# Antibody Fv design against a bacterial cyclophilin-like domain

The site on this bacterial cyclophilin-like domain-containing protein mixes acidic side chains with prolines and leucines across short strands and loops. A binder has to cover the nonpolar surfaces without stripping water from charged groups and leaving them unpaired.

Target sequence: MKLRLEVGNSRITASVIDSGTARDFLSLLPLQLRMGDLHRREKCAHLPRPLSESGTLTKNYEVGDLAYRLPEGDIAVFYRHDGQTVPTGLITIAKANSHLKALSAEGPVDVTIDLAK

Starting Fv: VH: QVQLVESGGGVVRPGRSLRLSCAASGFTFSDYKMNWVRQAPGKGLEWVAYIRQLGKHAYYRDSVKGRFTISRDDSKNTLYLQMNSLRTEDTAVYYCARGLYDEEIKSGNTRAMDVWGLGTTVTVSS VL: DIVMTQSPLSLSVTPGEPASISCRSSQSLLYFDGNYYLDWYLQKPGHSPQLLIYLASKRLSGVPDRFSGSGSGTEYTLKISRVEAEDVGVYYCMQGLGIPRTFGQGTKLEIK

All structures here are computed, and each change in binding reflects a model's assessment of the predicted interface rather than a measurement. Binder residues carry the prefix VH or VL and are numbered sequentially along each chain, not by an antibody scheme. Unprefixed residues belong to the target.

## 1. VH K106S and VL F32H

VH K106 in CDR-H3 has no stable contact, while VL F32 in CDR-L1 rests against C44, A45 and D74. Against the target, these substitutions make for a worse predicted binder, and the start remains the current lead.

The variant cannot be placed reliably on the target. Histidine may be too polar for the patch that phenylalanine covers, but the two effects cannot be separated.

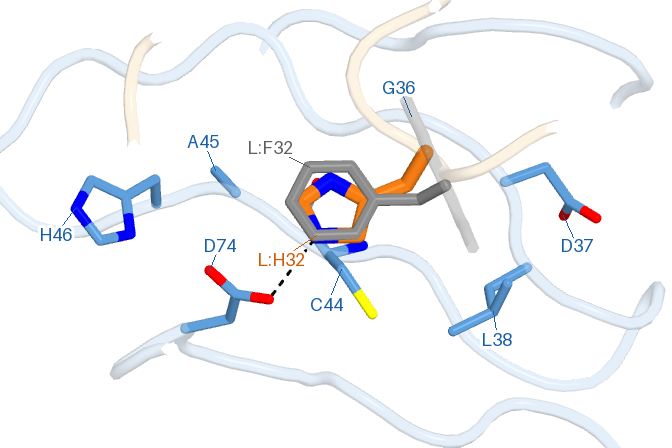
VL F32H is shown with the old side chain in gray, the new one in orange and target residues, including C44, A45 and D74, in blue. Dashes in these pictures mark polar contacts in a single prediction; the text counts only contacts that most of the models share.

## 2. VH H57Y

VH H57 in CDR-H2 lies against E53. For the tyrosine variant, predicted affinity improves greatly, and it becomes the current lead.

VH Y57 keeps that contact, adds a backbone hydrogen bond to E53 and reaches L57 and L70. The pose shifts, and VH R52 gains a hydrogen bond to Y68, while VH Y59 and VH N109 lose theirs to E53 and E72, respectively. The larger ring probably helps by covering the leucines and reseating CDR-H2.

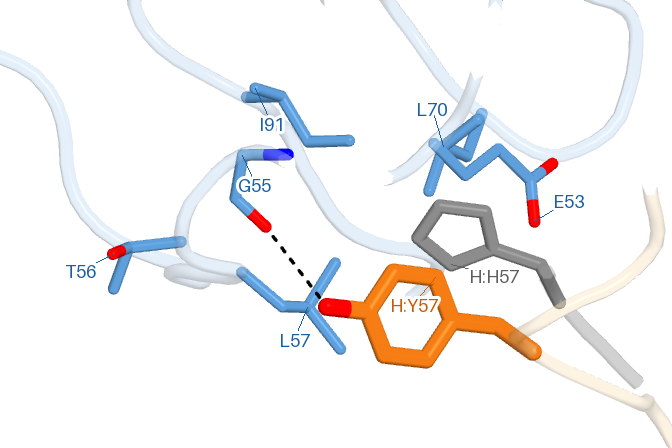
VH H57Y is shown near E53, L57 and L70, with the old binder laid onto the new pose.

## 3. VL R101Q

VL R101 in CDR-L3 forms a salt bridge with E72. Putting glutamine here should make binding weaker, so arginine stays.

VL Q101 finds no lasting partner, and the pose moves, breaking the hydrogen bonds from VH R52 to Y68 and from VH K56 to E53. The charge pair likely helps position the whole Fv, which a shorter, neutral side chain does less well.

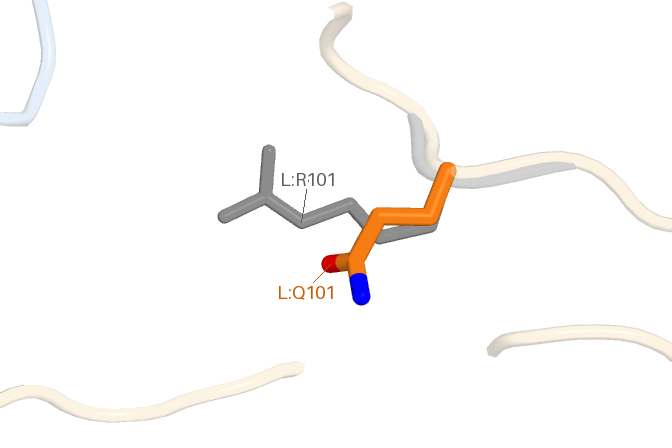
VL R101Q is shown with the old binder laid onto the new pose and no target residue close enough to draw.

## 4. VH G108W and VL I99F

VH G108 in CDR-H3 makes no consistent contact, and VL I99 in CDR-L3 touches P71 and T88. Once both substitutions are introduced, the Fv is predicted to bind more tightly, and this variant becomes the current lead.

VH W108 grazes P48 and P50, while VL F99 sits on P71. Elsewhere, VH N109 now meets H46 and VL F32 meets L38. Aromatic rings pair well with proline, which may explain the gain, though neither substitution can be credited alone.

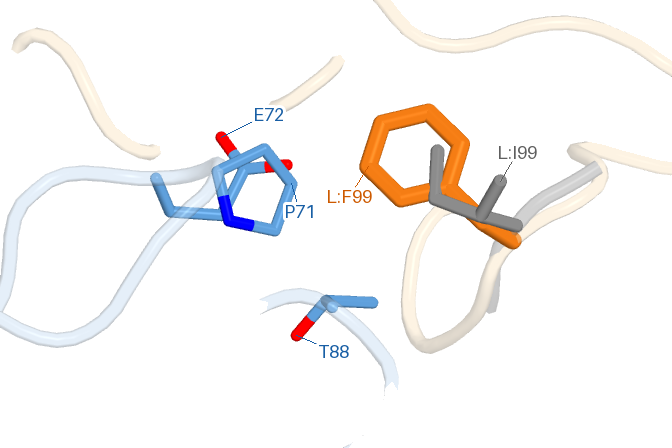
VL I99F is shown beside P71, E72 and T88.

## 5. VH R52A

VH R52 in CDR-H2 lies along E53 and Y68, forming a salt bridge with E53 and hydrogen bonds to Y68 and the L51 backbone. In predicted binding, alanine makes the Fv inferior to the current lead, and it is not kept.

VH A52 only brushes P71, and VH K56 and VH Y57 lose their backbone hydrogen bonds to E53. Arginine seems both to engage the target and to hold its loop neighbors in place.

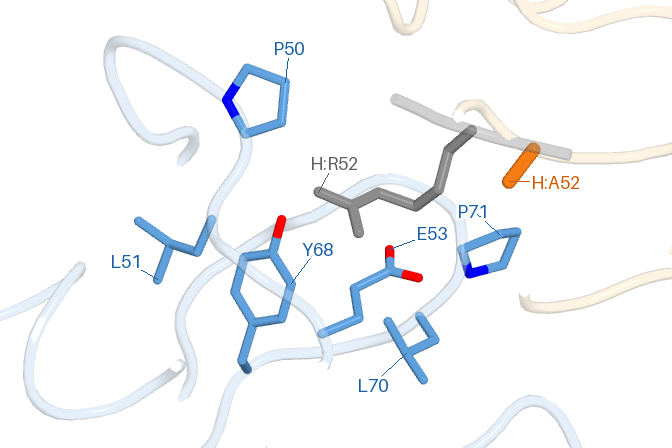
VH R52A is shown with L51, E53, Y68 and P71.

## 6. VL F32K and VL F99H

VL F32 covers G36, L38, C44, A45, H46 and D74, while VL F99 rests on P71. Together, the substitutions make for a far worse binder in the prediction, so both phenylalanines stay.

No dependable pose emerges, leaving the new contacts unknown. Trading hydrophobic rings for charged or polar groups plausibly undermines packing at one or both positions.

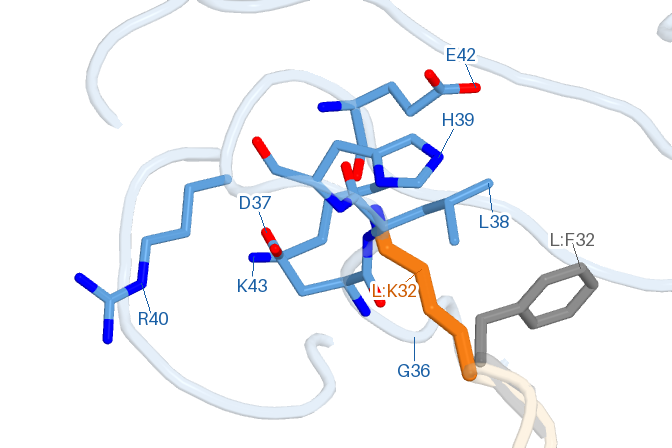
VL F32K is shown near G36, D37 and L38, with the variant laid onto the earlier design's pose.

## 7. VH Y59G and VL Y31N

VH Y59 in CDR-H2 contacts P71 and T88 and hydrogen-bonds to the T88 backbone. VL Y31 in CDR-L1 touches L38. For this variant, computed affinity declines sharply, and the current lead stands.

VH G59 has no stable contact, VL N31 just reaches H46, and VH R52 loses its bond to L51. Removing the ring over P71 and T88 is a plausible cause, although this pair does not isolate it.

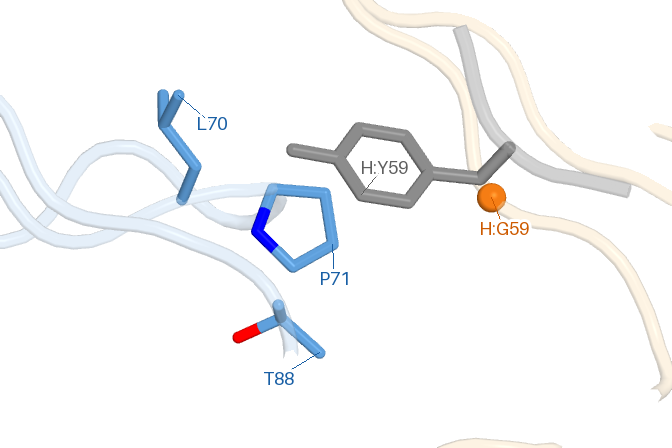
VH Y59G is shown with L70, P71 and T88.

## 8. VH Y59R

This substitution changes only VH Y59, the tyrosine against P71 and T88. Adding it to the binder is expected to make binding much weaker, so tyrosine is retained.

VH R59 merely skims P87 and T88, and VH K56 loses its backbone bond to E53. A new hydrogen bond from VH N109 to D74 does not compensate. Although the site is acidic overall, this spot appears to suit a flat ring better than a flexible cation.

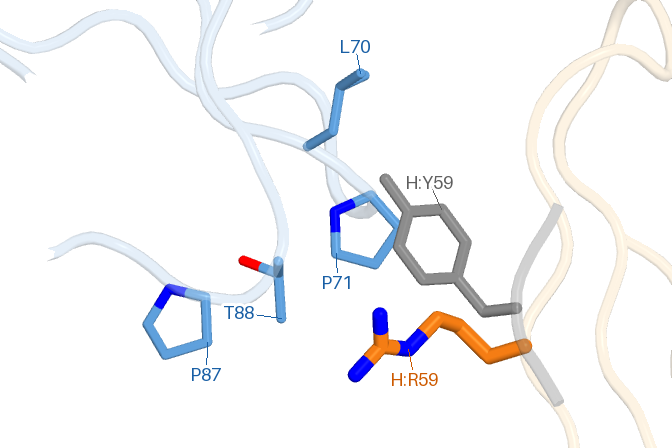
VH Y59R is shown with L70, P71, P87 and T88.

## 9. VH R111Q and VL F99Q

VH R111 in CDR-H3 lies against E72 in a salt bridge, and VL F99 covers neighboring P71. In modelled binding, the glutamines leave the Fv far inferior to the current lead, and neither is carried forward.

VH Q111 still hydrogen-bonds to E72 and VL Q99 still touches P71, but the bonds from VH R52 to L51 and from VH Y59 to T88 disappear. Keeping a contact probably does not replace the charge or aromatic surface behind it, though each substitution's share is unknown.

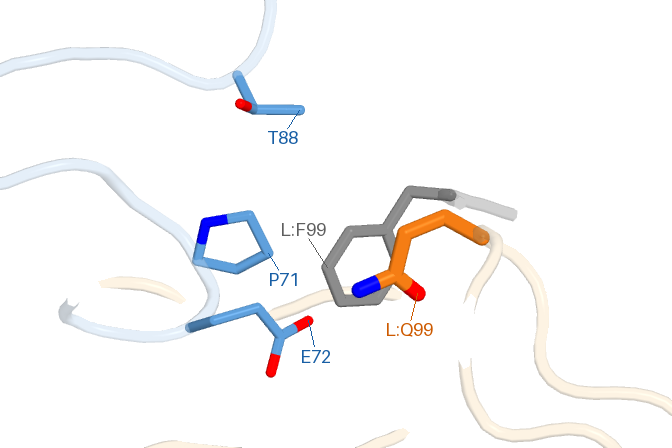
VL F99Q is shown beside P71, E72 and T88.

## 10. VL Y31G

VL Y31 leans on L38 in one of the target's strands. Once glycine is introduced, the Fv is predicted to bind about as tightly as before, and the current lead is unchanged.

VL G31 makes no lasting contact, and VL F32 also loses touch with L38, so that packing appears dispensable. This tolerance points toward VH Y59G as the main problem in variant 7, although asparagine need not behave like glycine.

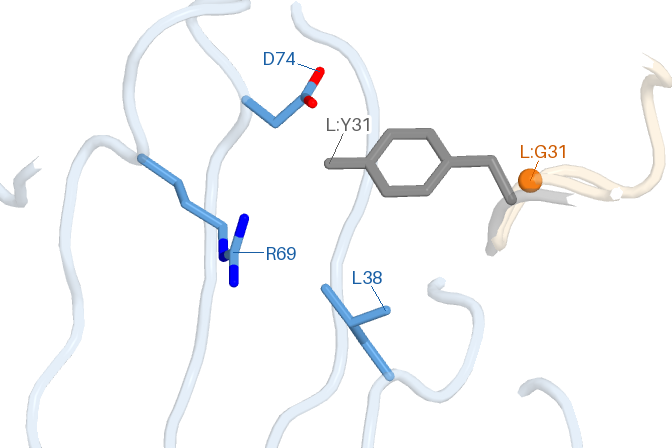
VL Y31G is shown with L38, R69 and D74.

## 11. VH D31N and VH A58G

Neither VH D31 in CDR-H1 nor VH A58 in CDR-H2 consistently touches the target. The pair makes for a better predicted binder and is carried into the current lead.

The new residues make no stable contact either, so contacts do not explain the gain. Removing a negative charge might help against an acidic site, or glycine might relax the backbone between VH Y57 and VH Y59, but both ideas are conjecture.

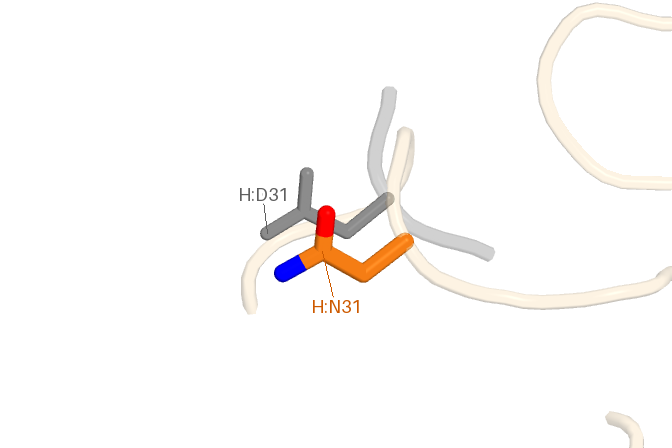
VH D31N is shown with no target residue close enough to draw.

## 12. VH Q53I

VH Q53 in CDR-H2 sits against P50. For the isoleucine variant, predicted affinity declines, and glutamine stays.

VH I53 still touches P50, but VH Y50 loses its hydrogen bond to E72, VH Y57 its contact with L70, and VH Y59 its bond to T88. The beta-branched side chain may disturb the loop, with the cost falling on its neighbors.

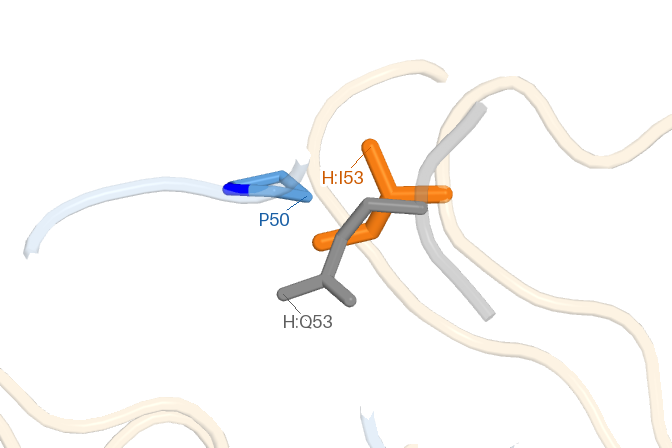
VH Q53I is shown next to P50.

## 13. VH R52K and VL D33E

VH R52 engages L51, E53, Y68 and P71, while VL D33 in CDR-L1 touches and hydrogen-bonds to H46. Adding these charge-preserving substitutions is predicted to make binding much weaker, so neither is kept.

VL E33 preserves the H46 interactions. VH K52 retains the E53 salt bridge and the Y68 hydrogen bond but loses L51 and P71, and VH Y57 comes off L57 and L70. This suggests that arginine's broad, planar group matters beyond its charge, though the longer VL side chain could also contribute.

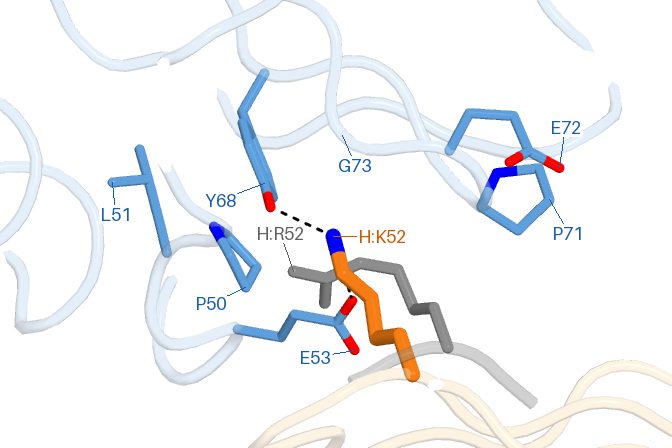
VH R52K is shown with L51, E53, Y68 and P71.

## 14. VH L54R and VH Y57W

VH L54 in CDR-H2 lightly brushes the loop from P50 to E53. VH Y57 contacts E53, L57 and L70, with a backbone hydrogen bond to E53. In terms of binding, the pair is expected to leave the Fv inferior to the current lead, which is retained.

VH R54 finds no stable partner. VH W57 keeps the packing but lacks the backbone bond, and VH K56 no longer rests on E53. The bulkier ring may displace the loop, although the arginine could also be responsible.

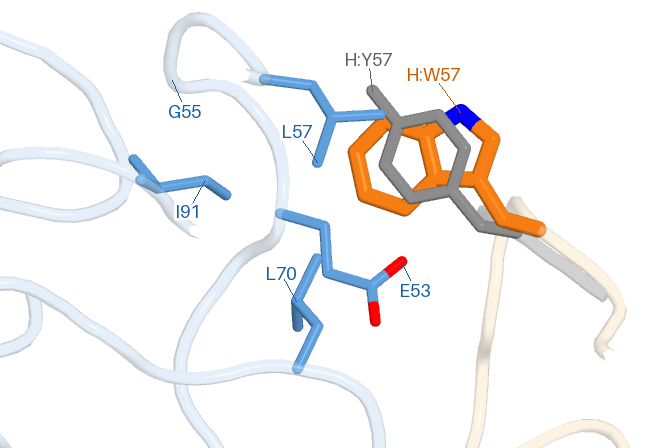
VH Y57W is shown near E53, L57 and L70.

## The best design and what the target wants

Variant 11 ranks highest, carrying VH D31N, VH H57Y, VH A58G, VH G108W and VL I99F. It is predicted to bind far better than the start, with a confidently modelled interface.

Final Fv: VH: QVQLVESGGGVVRPGRSLRLSCAASGFTFSNYKMNWVRQAPGKGLEWVAYIRQLGKYGYYRDSVKGRFTISRDDSKNTLYLQMNSLRTEDTAVYYCARGLYDEEIKSWNTRAMDVWGLGTTVTVSS VL: DIVMTQSPLSLSVTPGEPASISCRSSQSLLYFDGNYYLDWYLQKPGHSPQLLIYLASKRLSGVPDRFSGSGSGTEYTLKISRVEAEDVGVYYCMQGLGFPRTFGQGTKLEIK

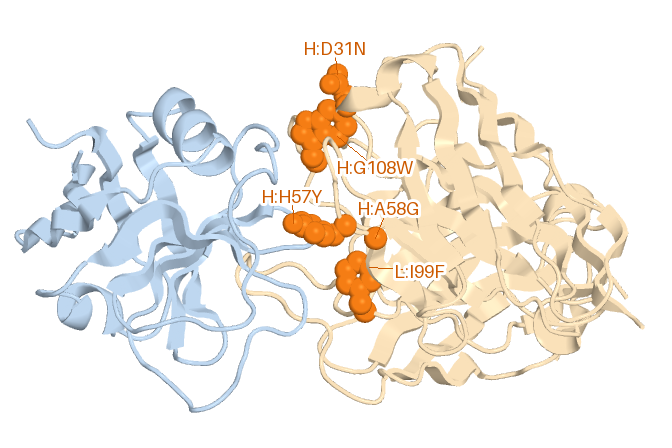
The whole final complex is shown with the target in pale blue, the binder in pale orange and the side chains that differ from the start as orange spheres.

The predictions favor positive partners for the target's loop glutamates: VH R52 at E53, and VL R101 and VH R111 at E72. Single substitutions support VH R52 and VL R101, while VH R111 is varied only in a pair. VH K33 and VH Y50 also engage E72 but are untested.

They also favor aromatic rings on the nonpolar patches. The clearest cases are tyrosine at VH 57, over L57 and L70, and at VH 59, over P71 and T88. Paired substitutions suggest phenylalanine at VL 32, near C44 and A45, and at VL 99, on P71. VL 31, by contrast, can lose its side chain at little predicted cost.

The predictions disfavor shortening or neutralizing the interface arginines, replacing those key rings with polar or charged groups, and putting isoleucine at VH 53. Above all, they favor keeping CDR-H2 seated, since a substitution there can preserve its own contact while its neighbors lose theirs.